Designing a minibinder against a DUF3263 domain-containing protein

The starting design is a 94-residue helical minibinder that lays its first two helices against a mostly helical site on the target, a DUF3263 domain-containing protein from Micrococcaceae.

Target sequence: MNGSERGSMAGLSDIDQQMLEFEKRSWHYAGAKDRDISDTFGMTPTRYYQKLARLITTEQAYAYDPMLVERLLQSRSTMHRAEGMAS

Starting binder sequence: PSEEELKFDIEVTYLQILSSYGKDAGKAVEKILIKAFKMSAAEVKASYDADIKELNEEMKKKLPEGDLEELKKHLMEILKAVEELQKKREAAAA

Predicted structure:
């Protein structure tokens, strides 16, 4: 194994990988995550979650960590359940 | 905003709730969301206070007070988006 192969994830940018690794962490207070988002990624929590919502739908994110991505995709199944029960 | 943009906004805010506040908060908000999608826009708006109270009662012993207040703000964001979504659906059906 060499470092160049570990640093080259096809179709998944460095920031995408950093976001997925970030989602594995725990915070003691809910607001603490939002502050860490700003400090780590230089973006608002709203923009971060917009990017994350799109990222977790990609084949590349699923290949990177399928259990993490399935956990995060629960938000999409909530919307489909809510709309399905209403119509 | 379009119907699809409103749905995306709801999904994003729900993802934040689940990721930042945990499964119990996610389930509490999901229950409220399912009911809201069965309502007219007017009914969603009329239910804001009851929905915030429901979330508060379910989560008050599970979250510190500051986290609970922020969670209630996120629920209000979601409910406002659902109200607007239902307004668009009602207008399209007229």
């Amino acid at each position: 194994m060499n470092g160049s192969e570990r640093g080259s994830m096809a179709g998944l940018s460095d920031i995408d990988q950093q976001m997925l690794e970030f989602e594995k962490r725990s915070w003691h207070y809910a607001g603490a995550k939002d502050r860490d988002i700003s400090d780590t990624f230089g973006m608002t929590p709203t923009r971060y979650y917009q990017k994350l919502a799109r990222l977790i739908t990609t084949e590349q994110a699923y290949a990177y960590d399928p259990m993490l991505v399935e956990r995060l995709l629960q938000s999409r199944s909530t919307m489909h359940r809510a709309e399905g029960m209403a119509s | 905003p379009s119907e699809e943009e409103l749905k995306f906004d709801i999904e994003v805010t729900y993802l934040q709730i689940l990721s930042s506040y945990g499964k119990d908060a996610g389930k509490a908000v999901e229950k409220i969301l399912i009911k809201a999608f069965k309502m007219s826009a007017a009914e969603v708006k009329a239910s804001y206070d009851a929905d915030i109270k429901e979330l508060n009662e379910e989560m008050k012993k599970k979250l510190p007070e500051g986290d609970l207040e922020e969670l209630k703000k996120h629920l209000m964001e979601i409910l406002k988006a659902v109200e607007e979504l239902q307004k668009k659906r009602e207008a399209a059906a007229a």

Binder helix 1 runs from target M79 and E83 past Y49 to A30, while helix 2 lies along target T78 to A86. All structures and outcomes here are computed predictions, not measurements. Each variant makes replacements in the running best binder, initially the starting design.

Problem: Binder I10 rests against target M79, and binder L33 grazes target A82. Suppose someone swaps in I10W/L33I. Would that be an upgrade for predicted binding?

Solution: No, a predicted downgrade. W10 touches target M79 and E83, while I33 has no stable contact. The contacts do not explain the loss.

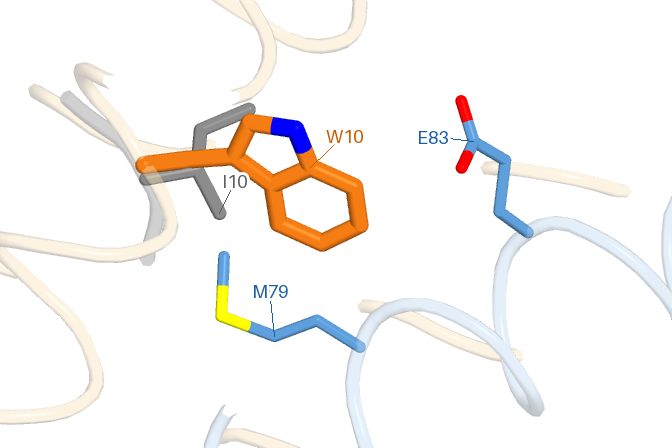
I10W near target M79 and E83, with the old side chain gray, the new one orange and target residues blue. Each close-up shows one of several predicted models, with close polar atoms joined by dashes; the description keeps to bonds found in a majority of the models.

Problem: Binder L15 sits among target Y49, L52, A53 and S75, and binder I34 meets target A82 and M85. Would L15S/I34K bind any differently from the running best?

Solution: Yes, far more weakly in the prediction. S15 only brushes target R76, and K34 keeps A82 but loses M85. Two nonpolar side chains become polar, probably giving up buried hydrophobic surface.

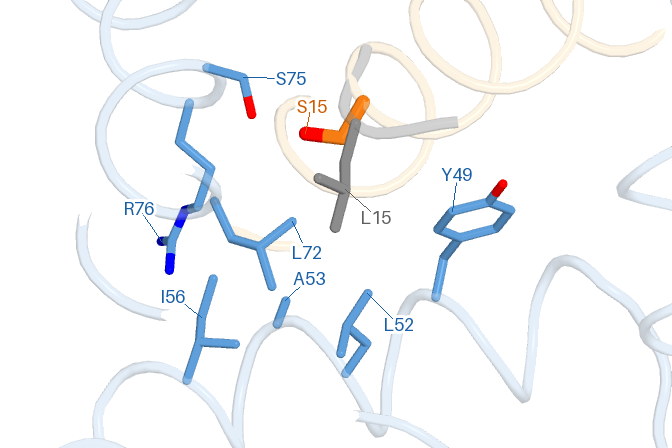
L15S with target Y49, L52, A53, S75 and R76.

Problem: Binder Q16 hydrogen-bonds to target D34 and touches Y49, while binder L33 skims target A82. Classify the effect of Q16L/L33W on predicted binding as increased, decreased or unchanged.

Solution: Decreased. L16 lies against target P45 and Y49, and W33 reaches target T78 and M79. Leucine cannot keep the hydrogen bond, which may cost more than the added packing returns.

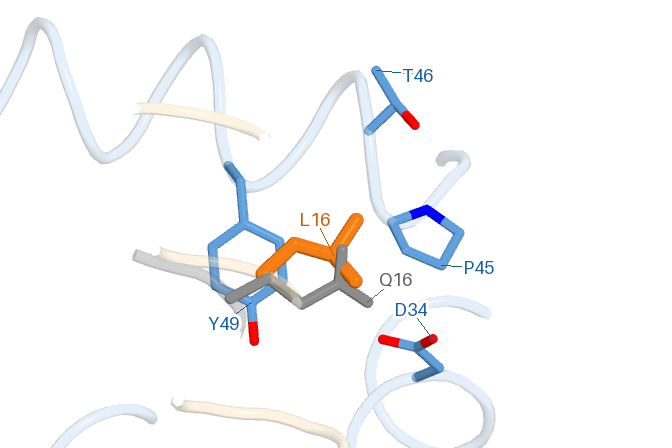
Q16L with target D34, P45, T46 and Y49.

Problem: Binder K7 touches target M79 and forms a salt bridge with E83, and binder L15 contacts target Y49, L52, A53 and S75. Would swapping in K7G/L15I be an upgrade?

Solution: No, a computed downgrade. G7 loses the salt bridge, and I15 trades leucine's partners for target R76. Isoleucine branches closer to the backbone and may fit poorly here, though either replacement could be responsible.

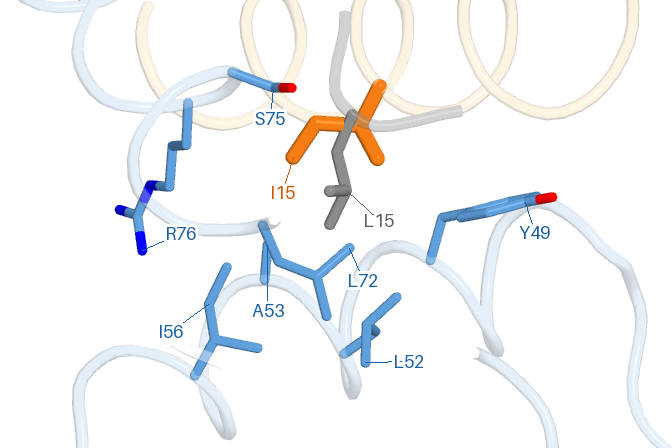
L15I with target Y49, L52, A53, S75 and R76.

Problem: On binder helix 1, F8 covers target Q50, A53 and R54, I10 meets target M79, and V12 meets target Y49 and Q50. Would F8H/I10L/V12F change predicted binding?

Solution: Yes, it becomes far weaker, and the binder cannot be placed reliably. A more polar ring at position 8 or crowding at 12 might contribute, but there are no dependable contacts to check.

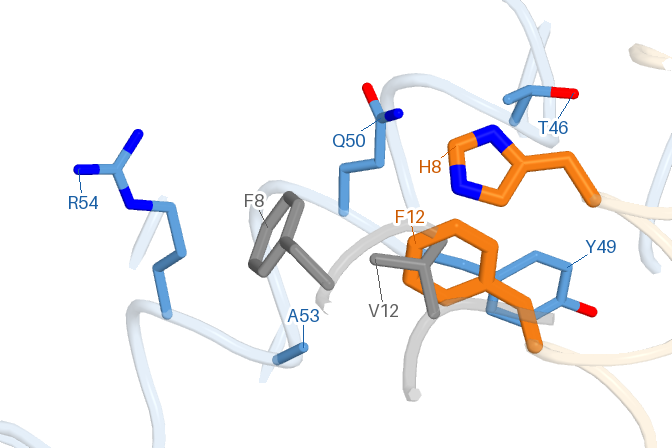
V12F and F8H with target Y49, Q50, A53 and R54.

Problem: Binder F8 lies on target Q50, A53 and R54, and binder S20 hydrogen-bonds to target Y49. Is predicted binding increased, decreased or unchanged by F8L/S20Y?

Solution: Greatly decreased, with no trustworthy bound arrangement. Leucine offers less surface than phenylalanine, and tyrosine may be too large to stand in for serine, but neither effect is isolated.

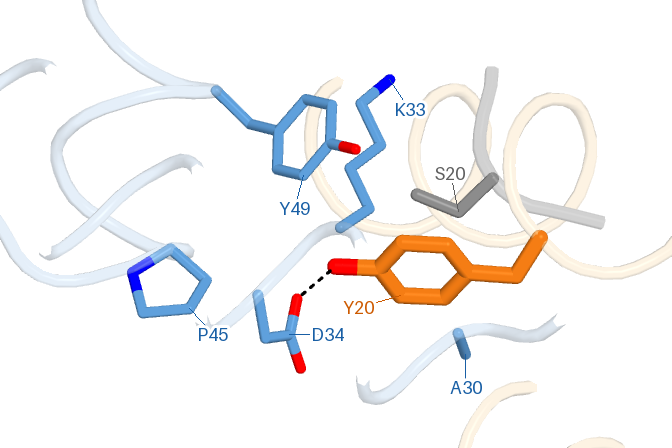
S20Y with target A30, K33, D34 and Y49.

Problem: Binder K7 pairs with target E83, binder E11 touches target M79, and binder E30 touches target T78 and pairs with R81. Suppose K7E/E11F/E30W goes in. Is that an upgrade?

Solution: No, a modelled downgrade. F11 finds target A53, I56, L73 and R76, but both salt bridges vanish, and E7 puts a negative charge beside target E83. The electrostatic cost plausibly outweighs the new packing.

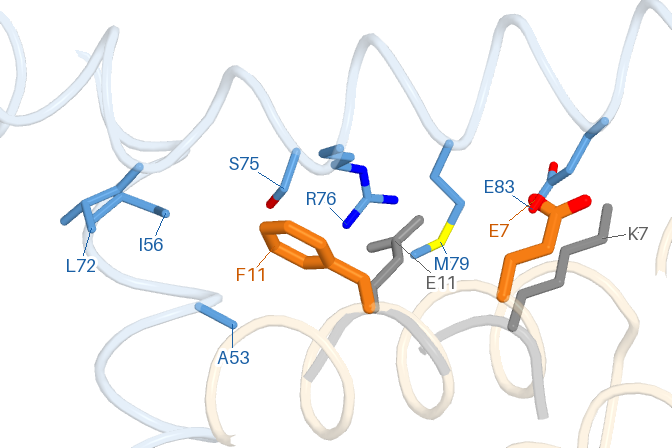
E11F and K7E with target A53, I56, R76, M79 and E83.

Problem: Binder Y14 leans on target S75 and T78, binder I34 leans on target A82 and M85, and binder R89 forms a salt bridge with target E83. Would Y14G/I34Y/R89I bind any differently?

Solution: Yes, it is expected to bind more weakly. G14 only grazes target M79, Y34 retains just target M85, and I89 has no lasting contact. Binder I10, E11 and F37 all lose target M79, suggesting a wider loosening along that helix.

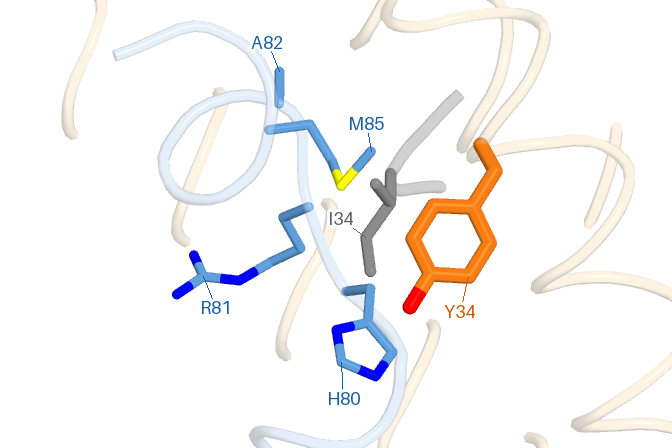
I34Y with target H80, R81, A82 and M85.

Problem: Binder V12 contacts target Y49 and Q50, binder S19 also touches Y49, and binder N56, in helix 3, has no regular target partner. Classify the predicted effect of V12I/S19D/N56E on binding.

Solution: Greatly decreased, and no reliable complex emerges. Extra bulk or a new charge beside target Y49 could be unfavorable, though no contacts confirm this.

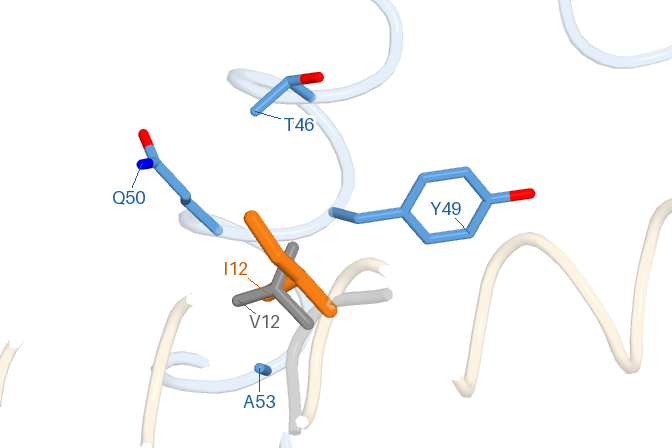
V12I with target T46, Y49, Q50 and A53.

Problem: Binder Y21 rests on target A30, binder L33 brushes target A82, and binder K38 lies against target M85 and A86. Would Y21R/L33Y/K38L be an upgrade?

Solution: No, a large predicted downgrade. The binder's placement becomes uncertain, so the cause cannot be traced to any one replacement.

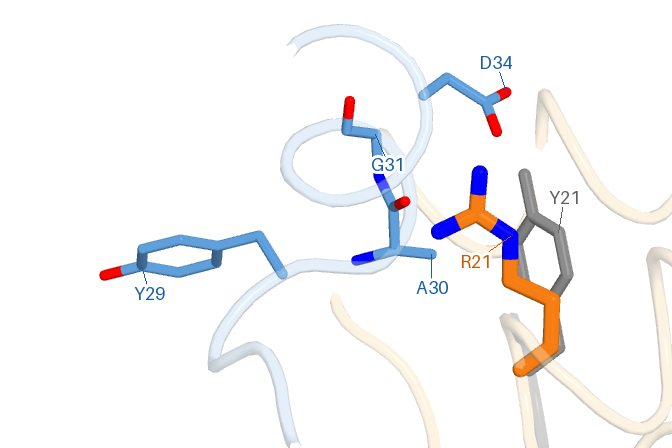
Y21R, with the variant laid onto the earlier design's pose, near target Y29, A30, G31 and D34.

Problem: Binder S19 touches target Y49, and binder S20 hydrogen-bonds to it. Would S19D/S20N bind any differently from the running best?

Solution: Yes, far more weakly by prediction, with no dependable binding position. Both variants containing S19D fare badly, hinting that a carboxylate is unwelcome near target Y49, although neither tests it alone.

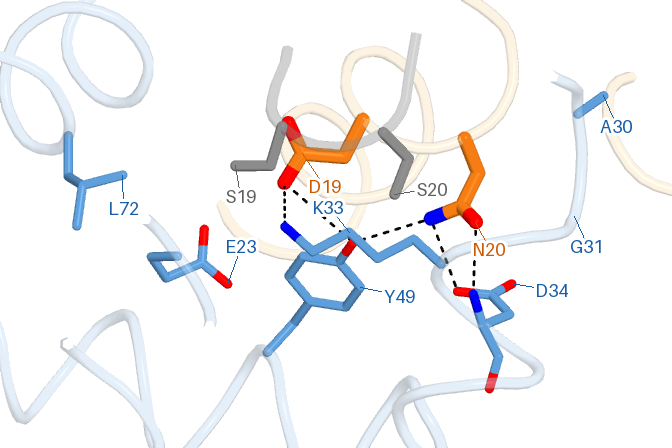
S20N and S19D with target E23, K33, D34 and Y49.

Problem: In binder helix 2, K23 makes no stable target contact, while F37 lies against target M79, A82, E83 and A86. Classify predicted binding after K23P/F37M as increased, decreased or unchanged.

Solution: Increased, and this variant becomes the running best. M37 keeps all four partners. Binder S19 gains hydrogen bonds to target E23 and K33, and binder E30 gains one to target T78, although binder I34 loses target M85. Flexible methionine may let the helices settle, or proline may steady the start of helix 2.

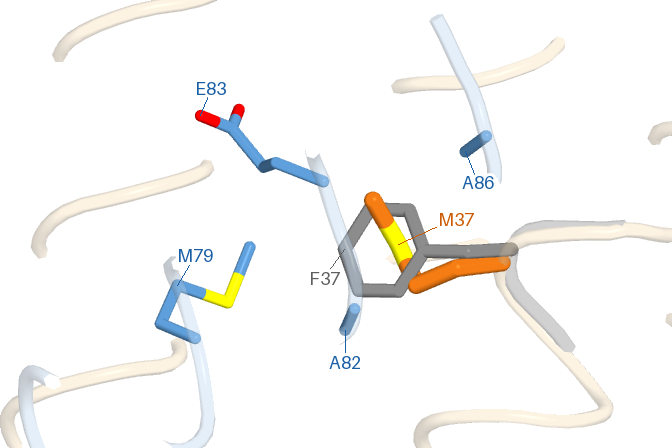
F37M with target M79, A82, E83 and A86.

Problem: Binder E11 now forms a salt bridge with target R76 and touches M79. Binder Y14 meets target S75 and T78, and binder E70 has no consistent target contact. Suppose someone adds E11M/Y14I/E70A. Is that an upgrade?

Solution: Yes, a large predicted upgrade, and all three are carried forward. M11 spans target A53, S75, R76 and M79, and I14 adds target M79 to tyrosine's partners. Binder L18 and L33 gain target S75 and A82, respectively. A more continuous nonpolar face probably more than repays the lost salt bridge, though the credit belongs to the set.

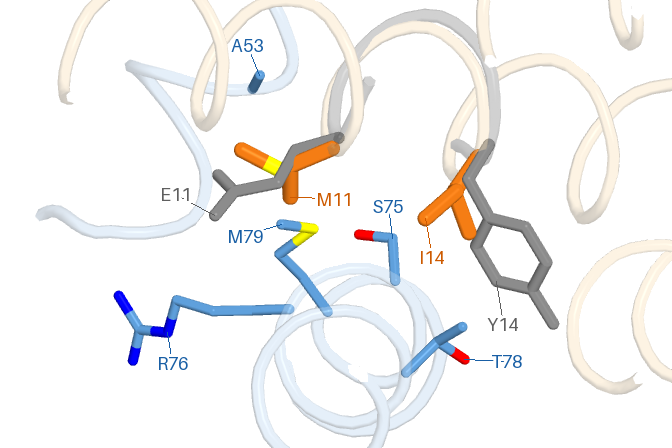
E11M and Y14I with target A53, S75, R76, T78 and M79.

Problem: Binder V12 sits against target Y49 and Q50. Binder D67, in helix 4, touches target Y29 and A30 and hydrogen-bonds to the A30 backbone. Would V12A/D67A bind any differently?

Solution: Yes, far more weakly in the model. The binder shifts, with A12 now meeting target R76 and A67 scarcely reaching target A30. Binder F8, L15 and L18 each lose a partner too, suggesting that one or both original side chains help hold the binder in register.

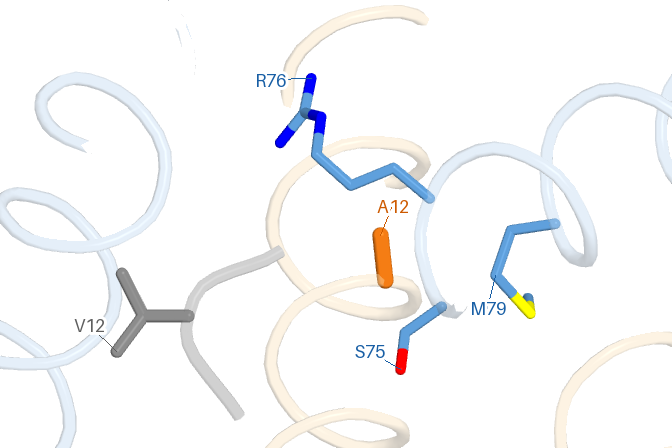
V12A, with the old binder laid onto the new pose, near target S75, R76 and M79.

Problem: Binder I14 contacts target S75, T78 and M79, while binder E30 hydrogen-bonds to target T78 and pairs with R81. Is predicted binding increased, decreased or unchanged by I14S/E30Y?

Solution: Greatly decreased. S14 only skims target S75, and Y30 touches target T78 without the hydrogen bond or salt bridge. Binder M11 and L18 also lose target S75. Removing both packing and polar links along one target helix is the likely cause.

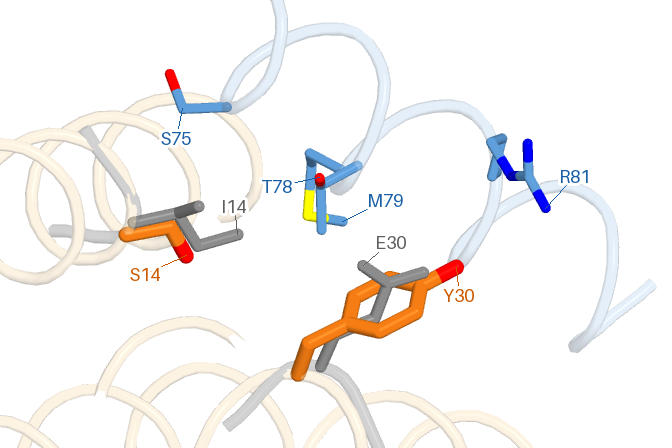
E30Y and I14S with target S75, T78, M79 and R81.

Problem: Binder L15 now nestles among target Y49, L52, A53, I56, L72 and S75, and binder I34 meets target A82 and M85. Would swapping in L15F/I34M be an upgrade?

Solution: No, a large computed downgrade. Both positions keep their partners, and F15 adds target R76, but binder M11 and I14 lose target S75, and binder L18 loses target Q74. The ring may prop its neighbors away, although the contacts only partly explain so large a drop.

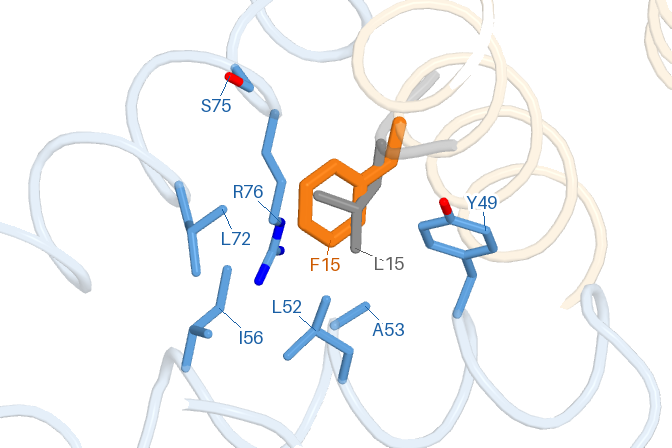
L15F with target Y49, L52, A53, I56, L72, S75 and R76.

Problem: Binder Q16 touches target Y49, binder S20 hydrogen-bonds to it, and binder E30 engages target T78 and R81. Would Q16M/S20R/E30D bind any differently from the running best?

Solution: Yes, it is predicted to bind more weakly. M16 keeps target Y49, while R20 exchanges its hydrogen bond for contact with target A30 and a salt bridge to D34. D30 holds target T78 but seems too short to reach R81. Binder L15 and L18 also lose packing, so the new charge pair apparently fails to compensate.

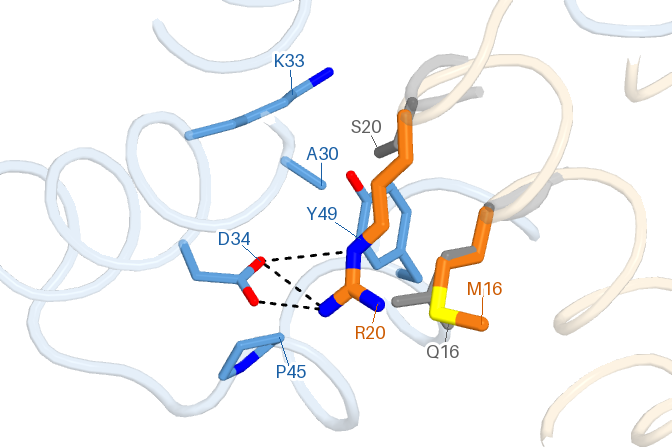
S20R and Q16M with target A30, D34 and Y49.

Problem: Binder M11 spans target A53, S75, R76 and M79, binder I14 meets target S75, T78 and M79, and binder loop residue P64 touches target Y29. Classify the predicted effect of M11E/I14M/P64D on binding.

Solution: Greatly decreased. E11 regains the salt bridge to target R76 and keeps M79, but loses A53 and S75. M14 retains only target T78, and D64 leaves target Y29. This again suggests that broad packing is worth more here than that salt bridge.

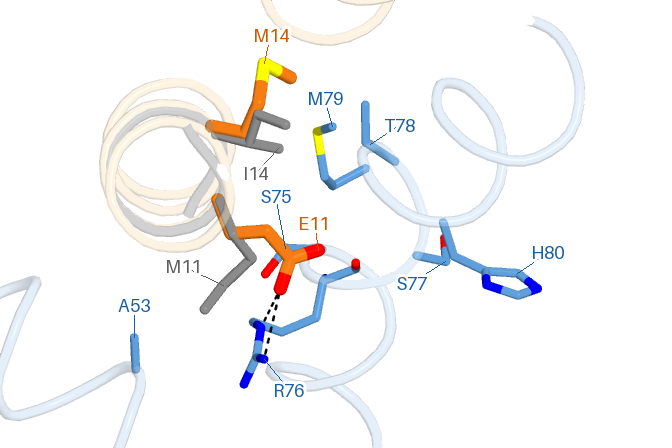
M11E and I14M with target A53, S75, R76, T78 and M79.

The overall best design carries E11M/Y14I/K23P/F37M/E70A. It is predicted to bind far better than the start, with a confidently modelled interface.

Final binder sequence: PSEEELKFDIMVTILQILSSYGPDAGKAVEKILIKAMKMSAAEVKASYDADIKELNEEMKKKLPEGDLEALKKHLMEILKAVEELQKKREAAAA

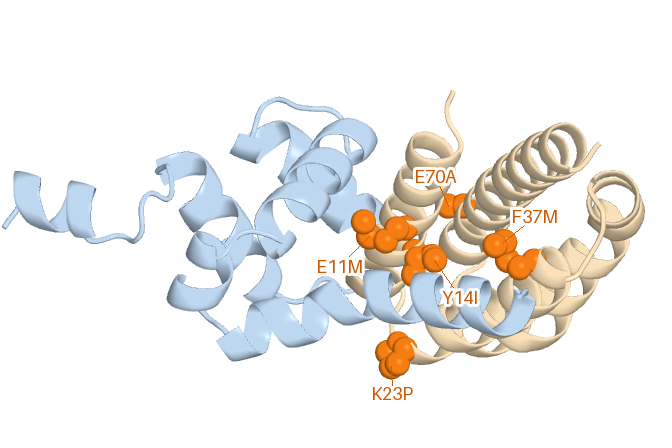
The whole final complex, with the target pale blue, the binder pale orange and side chains that differ from the start as orange spheres.

The predictions favor a closely fitted nonpolar face on binder helix 1. M11 and I14 cover the target around S75 and M79, flanked by binder I10 and L18, while F8 and V12 cover target Y49 to R54. Between these patches, binder position 15 appears to need leucine's shape. On helix 2, binder L33, I34 and M37 supply medium-sized nonpolar side chains around target A82.

At the rim, the predictions favor polar groups with suitable charge and reach: binder K7 for target E83, binder E30 for target T78 and R81, and binder D67 for the target A30 backbone. Small serines at binder 19 and 20 hydrogen-bond to target E23, K33 and Y49.

Every variant combines replacements, so these preferences remain inferences. The predictions favor avoiding very small side chains at binder positions 12, 14 and 15, aromatic bulk at 12 and 15, larger or charged residues at 19 and 20, and a negative charge facing target E83.